# Editing a minibinder against a Budvicia aquatica regulator

The binder covers a mixed surface on its target, a predicted transcriptional regulator from Budvicia aquatica. An exposed strand edge offers backbone hydrogen bonds, hydrophobic side chains lie beside it, and a helix further along the chain adds aromatic and polar groups. The starting minibinder has 68 residues and meets this surface with strands, loops and a helix.

Target sequence: MVRCYLSRMMGERKLKIADVSRATKLPRSTITMLYKETAAQVDFSVVEKLCHYFECHIGDLFEYQRTPSHEQWIREKGRKVTKKLGYWTMHGD

Starting binder: MERMVFRAGPVEILIEDTGKGEVRLWVLRESDDPEEVIRALYRAYRVAKRRYPDAKTFIQLENYPPEQ

Here is the predicted structure of the unmutated complex.
Amino acid sequence: MVRCYLSRMMGERKLKIADVSRATKLPRSTITMLYKETAAQVDFSVVEKLCHYFECHIGDLFEYQRTPSHEQWIREKGRKVTKKLGYWTMHGD
Amino acid sequence: MERMVFRAGPVEILIEDTGKGEVRLWVLRESDDPEEVIRALYRAYRVAKRRYPDAKTFIQLENYPPEQ
């Protein structure tokens, strides 16, 4: 899963949800869901605005953490999804 | 609905176009380096933005796509 560290970054800077919402012009509900880590997904444009506001990289705000259920899913189901897809490869570097 | 896999080394990101103005990014295969996974997500976002410029692109935070 992908962890969001918005609450930690706000705490370090003594910022409230309203402060971040006002500065970034993002809805309070969006900031609240990321703060409480109740969001199942996040619009990438929101991530970009937060990174600009905090003057950080996406890797400072989000961290990928492997979980047992994700690892189990990859072993049991993920290969089937990959096999069924048309696919494009981008060279990472 | 259209799906493609973006590969960056050991990392595989599923780019899923819902056909409804939304594109979903799922981590299909990770590496031992969490930062490499995050960088791959960012690069997959750029691919999705070029392919589907009018769509909102969402990072999936908790789960992987349904089998079907």

All structures, and the effects of every edit, are inferred by computation rather than measured. Each design is made from the best design so far and compared with it. Edits always refer to binder residues.

## 1. p.Asn63Asp

Owing to p.Asn63Asp, the predicted complex strengthens greatly. Asn63, in the loop after the binder's fourth strand, has no steady target contact. Asp63 hydrogen-bonds to the backbone of target Met1 and to target Thr67, and rests against target Met1 and His70. Binder Tyr64 gains a backbone hydrogen bond to that histidine, while binder Glu67 loses its salt bridge with target Lys77.

A carboxylate is a stronger hydrogen-bond acceptor than an amide of the same size, which probably lets it anchor the loop here. The edit is carried forward.

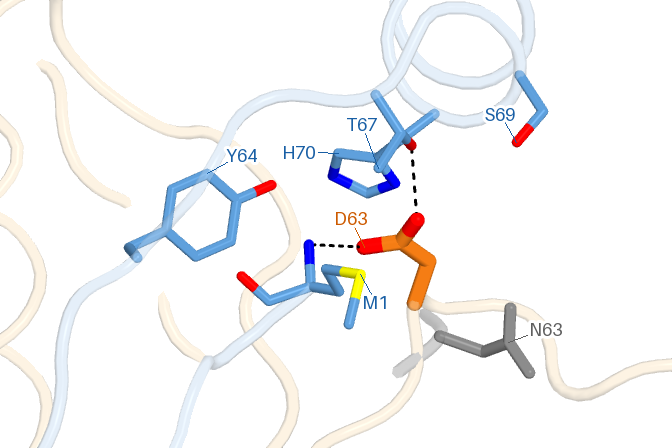
Close-up of p.Asn63Asp, with the old side chain in gray, the new one in orange, and target residues including Met1, Thr67 and His70 in blue. In every panel, a dashed line is a polar contact in that particular model; the discussion ignores those that don't recur across predictions.

## 2. p.Ile38Phe/p.Glu62Tyr

When p.Ile38Phe/p.Glu62Tyr goes into the binder, predicted affinity falls sharply. Beforehand, Ile38 on the binder helix sits against target Ile58, Phe62 and Glu63, and Glu62 in the binder loop touches target Ala40. The variant cannot be placed reliably, so its contacts are unknown. A rigid ring may not fit where isoleucine does, but either edit could be responsible. Both are dropped.

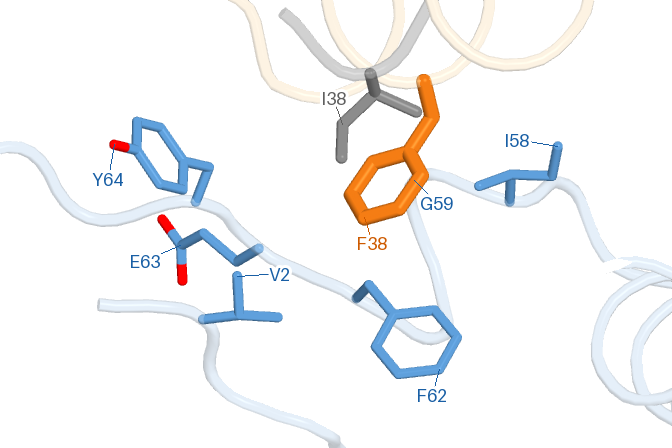
Close-up of p.Ile38Phe with target Ile58, Phe62, Glu63 and their neighbors.

## 3. p.Glu30Pro/p.Ile59Met

With p.Glu30Pro/p.Ile59Met, the best design so far is outperformed as a predicted binder. Glu30, in a binder loop, forms a salt bridge with target Arg66 but also lies near the like charge of target Glu71. Pro30 gives up both, keeps contact with target Tyr64 and adds target Ile74.

On the fourth strand, Met59 keeps the backbone hydrogen bond to target Val42 and extends its side-chain contacts from target Phe44 to Val42 and Phe62. Binder Leu25 also reaches that Phe44, while binder Tyr42 leaves it and binder Arg43 loses a hydrogen bond to target Gly92. Relief of repulsion and fuller hydrophobic packing are both plausible causes, and their shares cannot be separated. Both edits are carried forward.

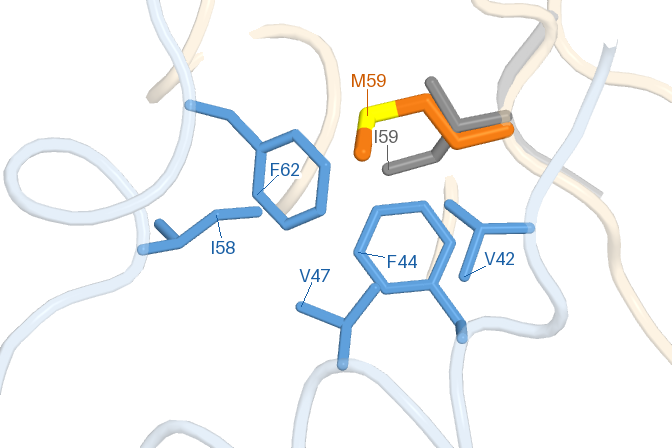
Close-up of p.Ile59Met with target Val42, Phe44, Val47, Ile58 and Phe62.

## 4. p.Tyr45Leu

The consequence of p.Tyr45Leu for predicted complex formation is negligible. Tyr45, on the binder helix, lies against target Phe44 and hydrogen-bonds to target Glu48. Leu45 retains only the Phe44 contact. Around that ring, binder Tyr42 returns while binder Leu25 and Met59 withdraw. The hydrogen bond seems dispensable, at least with a sizeable hydrophobic replacement. Tyr45 stays.

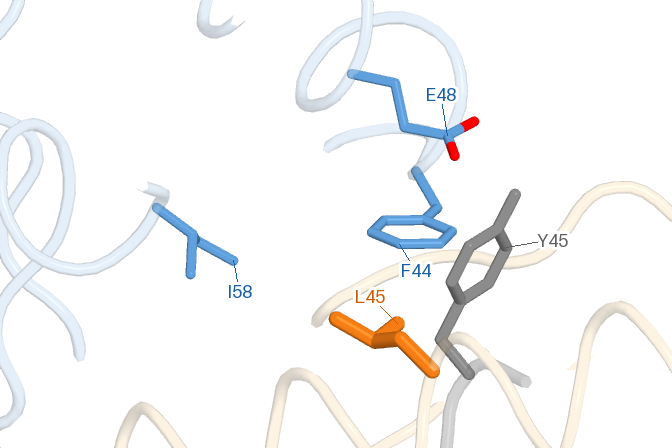
Close-up of p.Tyr45Leu with target Phe44, Glu48 and Ile58.

## 5. p.Leu28Ile

After p.Leu28Ile, the modelled complex stays about as strong as before. Both isomers, on the binder's third strand, rest against target Trp73, and binder Val5 picks up a contact with target Thr82. The broad indole ring apparently accepts either branching pattern. Leu28 is retained.

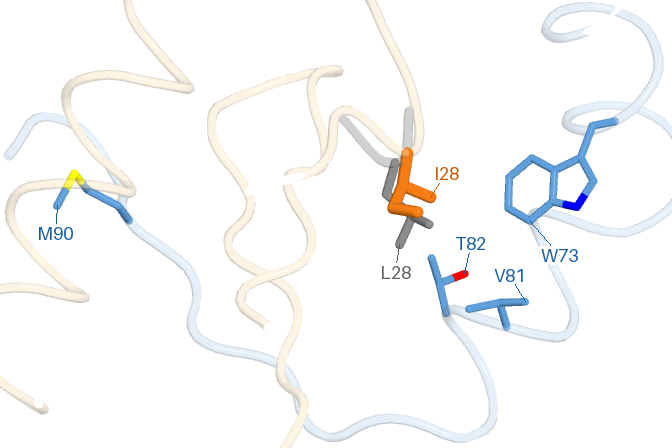
Close-up of p.Leu28Ile with target Trp73, Val81, Thr82 and Met90.

## 6. p.Gln60Asp/p.Leu61Phe

When you put p.Gln60Asp/p.Leu61Phe into the binder, predicted affinity holds. Gln60, on the fourth strand, hydrogen-bonds to target Gln41, which the shorter Asp60 only grazes. Binder Arg24 bonds to it instead.

Leu61, in the following loop, makes backbone hydrogen bonds with target Val2 and Ala40 and nestles among target Val2, Ala39, Ala40, Gln41, Val42 and Phe62. Phe61 preserves all this and reaches target Leu34, but binder Asp63 loses its hydrogen bond to target Thr67. Gains and losses may cancel. Neither edit is kept.

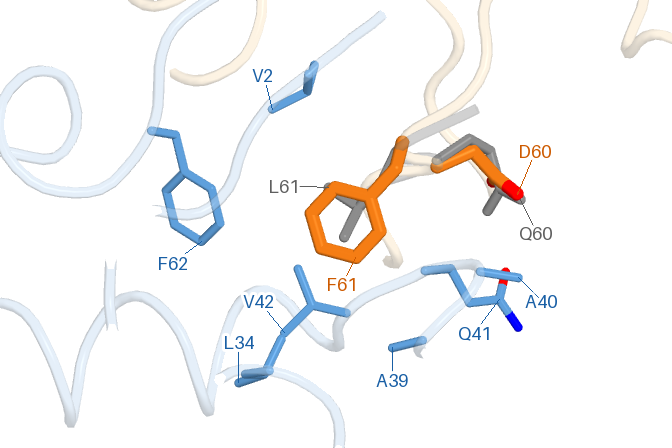
Close-up of p.Gln60Asp/p.Leu61Phe with target residues including Val2, Leu34, Gln41 and Phe62.

## 7. p.Val37Ala/p.Leu41Lys

With p.Val37Ala/p.Leu41Lys, the best design so far remains by far the better predicted binder. Both positions are on the binder helix, where Val37 contacts target Tyr64 and Leu41 brushes target Val2 and Phe44. No dependable placement emerges for the variant. Alanine removes hydrophobic surface and lysine brings charge into a nonpolar neighborhood, so either might disturb the interface or the helix's own packing. Both are discarded.

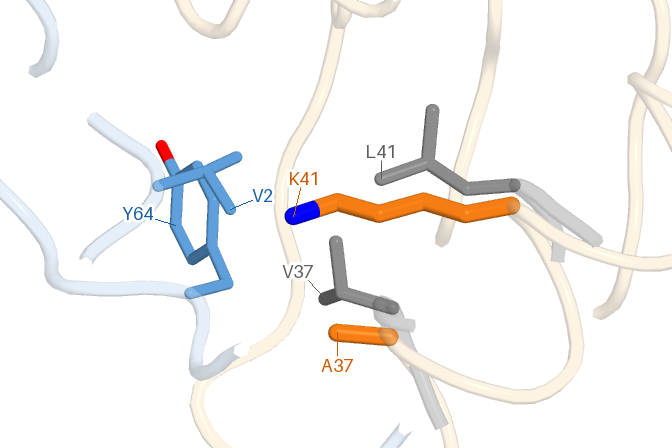
Close-up of p.Val37Ala/p.Leu41Lys, laid onto the earlier design's pose, with target Val2 and Tyr64.

## 8. p.Met1Glu/p.Phe58Tyr

For p.Met1Glu/p.Phe58Tyr, the computed result is essentially no difference in complex formation. The binder's terminal Met1 only skims target His91, and Glu1 finds no lasting partner. On the fourth strand, Tyr58 lies along target Gln41, Val42 and Asp43 just as Phe58 does. The main contacts are thus preserved, and neither edit is adopted.

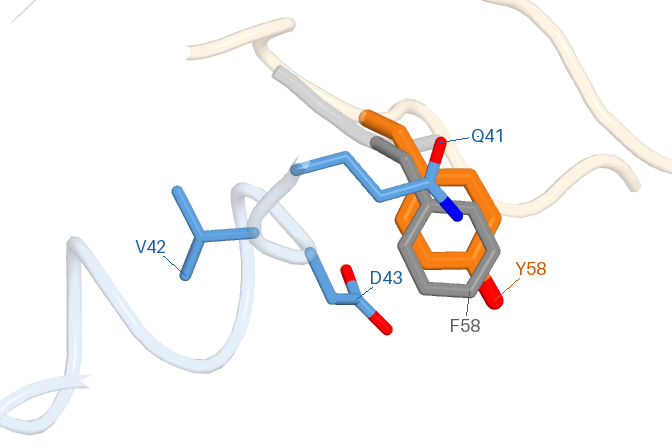
Close-up of p.Phe58Tyr with target Gln41, Val42 and Asp43.

## 9. p.Phe58Tyr

With p.Phe58Tyr alone, the predicted complex keeps its strength. The ring again covers target Gln41, Val42 and Asp43, and its hydroxyl gains no hydrogen bond to them. This suggests that the ring provides the useful contact, and that the terminal edit in design 8 was masking nothing. Phe58 stays.

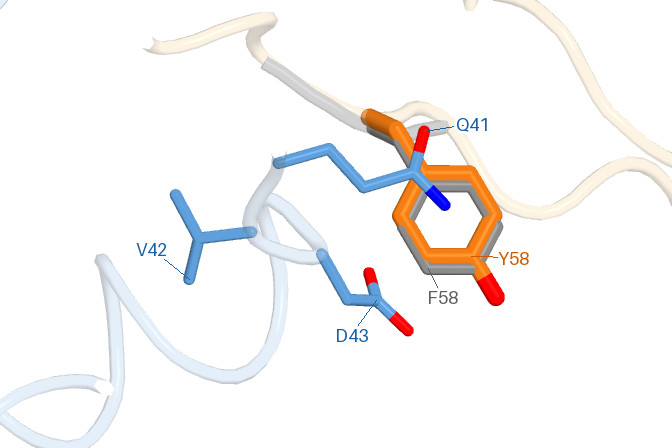
Close-up of p.Phe58Tyr beside the target stretch from Gln41 to Asp43.

## 10. p.Tyr45Val/p.Leu61Val

Putting p.Tyr45Val/p.Leu61Val into the binder lowers predicted affinity steeply. Binder Tyr45 ordinarily covers target Phe44 and Glu48, and binder Leu61 fills the site around target Val2, Val42 and Phe62. The variant has no trustworthy bound arrangement.

Leucine at 45 and phenylalanine at 61 are tolerated in earlier designs, so valine may be too short at one or both sites. It is also a poor helix former, which could matter at 45. Neither edit goes forward.

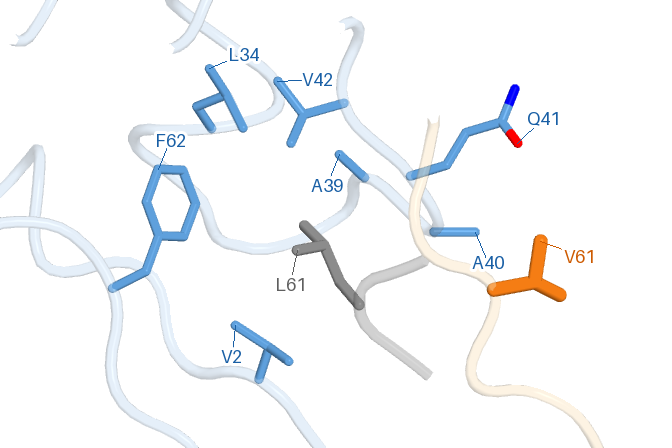
Close-up of p.Leu61Val, laid onto the earlier design's pose, with target residues including Val2, Val42 and Phe62.

## 11. p.Val37Thr/p.Ile38Tyr

If p.Val37Thr/p.Ile38Tyr goes ahead, the best design so far is expected to be much the better binder. Val37 loses its hold on target Tyr64, and Ile38 its hold on target Ile58, Phe62 and Glu63, with neither replacement making steady contact. The whole binder shifts, separating its Val5 from target Leu85, Leu28 from target Trp73, and Ser31 from target Arg66.

Added polarity at 37 or a bulky ring at 38 could unseat the helix. This echoes designs 2 and 7, though none isolates a cause. Both edits are dropped.

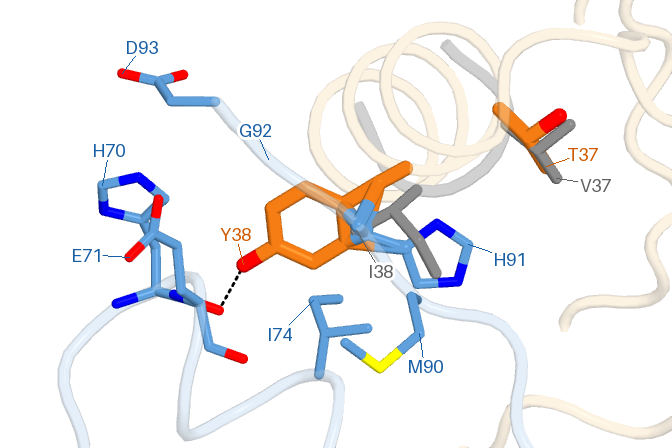
Close-up of p.Val37Thr/p.Ile38Tyr, with the old binder laid onto the new pose and target residues including His70, Ile74 and Met90.

## 12. p.Tyr52Met

The effect of p.Tyr52Met on predicted complex formation is close to nil. Tyr52, in the loop after the binder helix, has no persistent target contact. Met52 meets target Trp88, as does binder Ile15, and binder Val5 gains a backbone hydrogen bond with target Gly86. Methionine generally pairs well with aromatic rings, and the contacts do not explain why no benefit follows. Tyr52 remains.

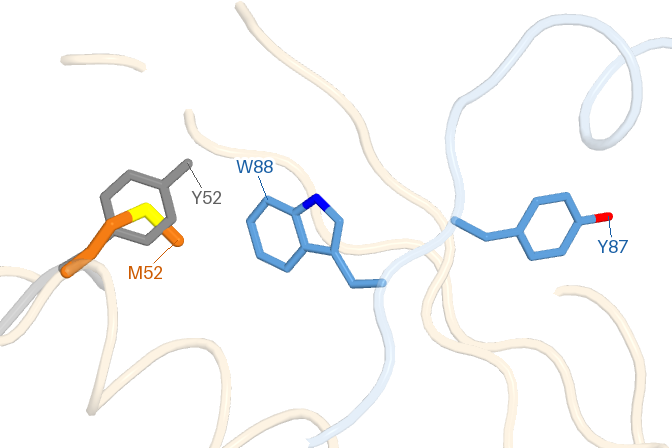
Close-up of p.Tyr52Met with target Tyr87 and Trp88.

## 13. p.Leu61Phe

With p.Leu61Phe alone, the modelled complex is about as stable as before. The ring keeps leucine's contacts and adds target Leu34. As in design 6, binder Glu62 leaves target Ala40, and binder Asp63 loses its packing against target Met1 and its bond to target Thr67. These losses therefore follow the phenylalanine, which seems to fit at some cost to the adjoining loop. The similar outcomes also suggest that Gln60 matters little. Leu61 is kept.

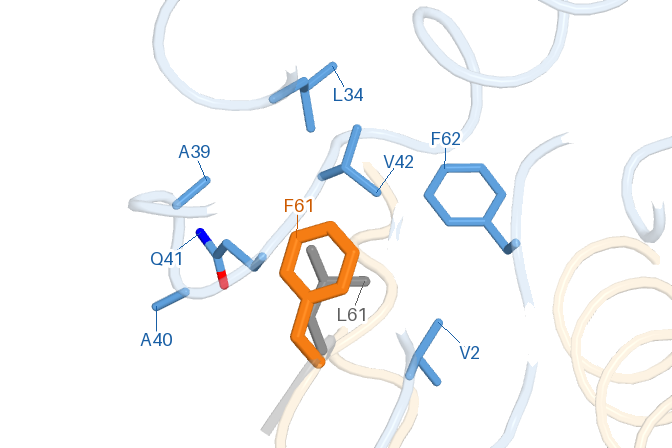
Close-up of p.Leu61Phe with target residues including Val2, Leu34, Val42 and Phe62.

## 14. p.Arg29Gln/p.Leu41Ile

When p.Arg29Gln/p.Leu41Ile enters the binder, predicted affinity is largely unchanged. Arg29, on the third strand, only grazes target Ile74, Gly78 and Arg79, and Gln29 just brushes Ile74. Removing a positive charge near the target arginine brings no evident reward. On the helix, Ile41 settles against target Phe44 more fully than leucine does, preserving the nonpolar character. Neither edit is retained.

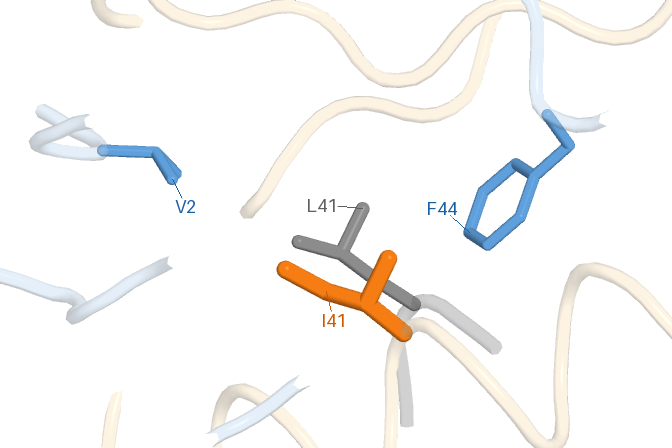
Close-up of p.Leu41Ile with target Val2 and Phe44.

## 15. p.Leu41Phe

With p.Leu41Phe, the best design so far is matched as a predicted binder. Phe41 turns leucine's glancing touch on target Val2 into proper packing. Further away, binder Arg7 and Glu12 gain hydrogen bonds to target Trp88 and Thr82, respectively. Position 41 appears to accept varied hydrophobic shapes, which is compatible with lysine being harmful in design 7 without proving it. Leu41 stays.

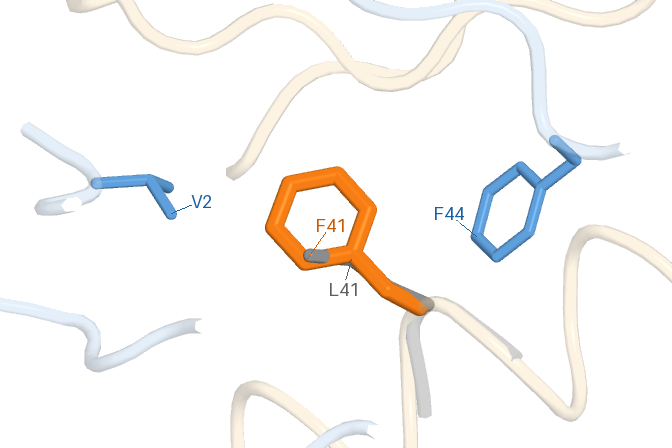
Close-up of p.Leu41Phe with target Val2 and Phe44.

## 16. p.Ile38Met

For p.Ile38Met, the prediction is no real change in complex formation. Met38 keeps isoleucine's contacts with target Ile58, Phe62 and Glu63 and spreads to target Val2, Gly59 and Tyr64. Binder Glu35 now touches that glycine but approaches the like charge of target Asp60, possibly offsetting the extra packing. A flexible chain may adapt here in a way that the rings in designs 2 and 11 cannot. Ile38 is retained.

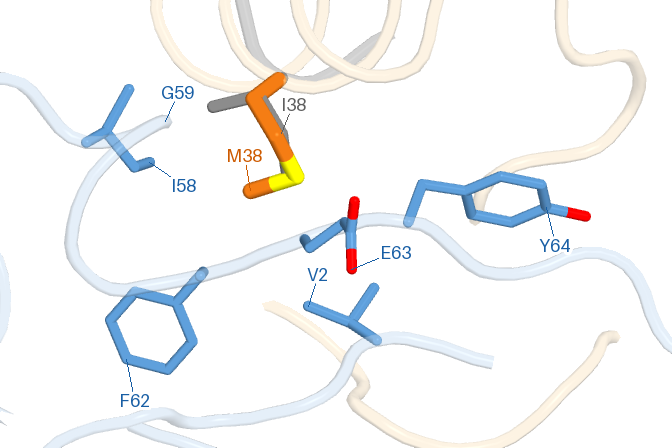
Close-up of p.Ile38Met with target Val2, Ile58, Gly59, Phe62, Glu63 and Tyr64.

## The best design and what this target wants

Design 3 is the best overall. It carries p.Glu30Pro/p.Ile59Met/p.Asn63Asp, is predicted to bind far better than the starting design, and has a confidently modelled interface.

Final binder: MERMVFRAGPVEILIEDTGKGEVRLWVLRPSDDPEEVIRALYRAYRVAKRRYPDAKTFMQLEDYPPEQ

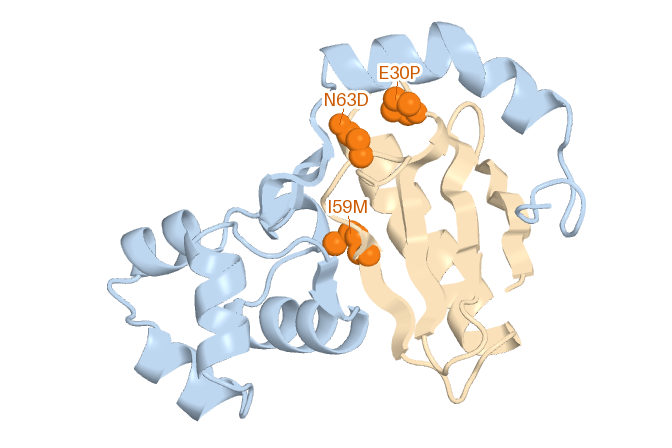
The whole final complex, with the target in pale blue, the binder in pale orange and the side chains that differ from the start as orange spheres.

The predictions favor a binder whose Thr57, Met59 and Leu61 pair through their backbones with target Phe44, Val42, Ala40 and Val2. Along this stretch they support a ring at 58, a sizeable hydrophobic residue at 61, and above all aspartate at 63, facing target Met1, Thr67 and His70. Methionine at 59, against target Phe44 and Phe62, is favored together with proline at 30, against target Tyr64 and Ile74.

On the binder helix, they favor keeping valine at 37, isoleucine or methionine at 38, a hydrophobic residue at 41, and tyrosine or leucine at 45. Leucine or isoleucine at 28 suits target Trp73.

The predictions argue against rings at 38, alanine or threonine at 37, lysine at 41, tyrosine at 62, and valine at 45 or 61, although each warning rests on paired edits. Extra contacts alone, whether at target Trp88 or from larger side chains at 38, 41 and 61, bring no predicted gain.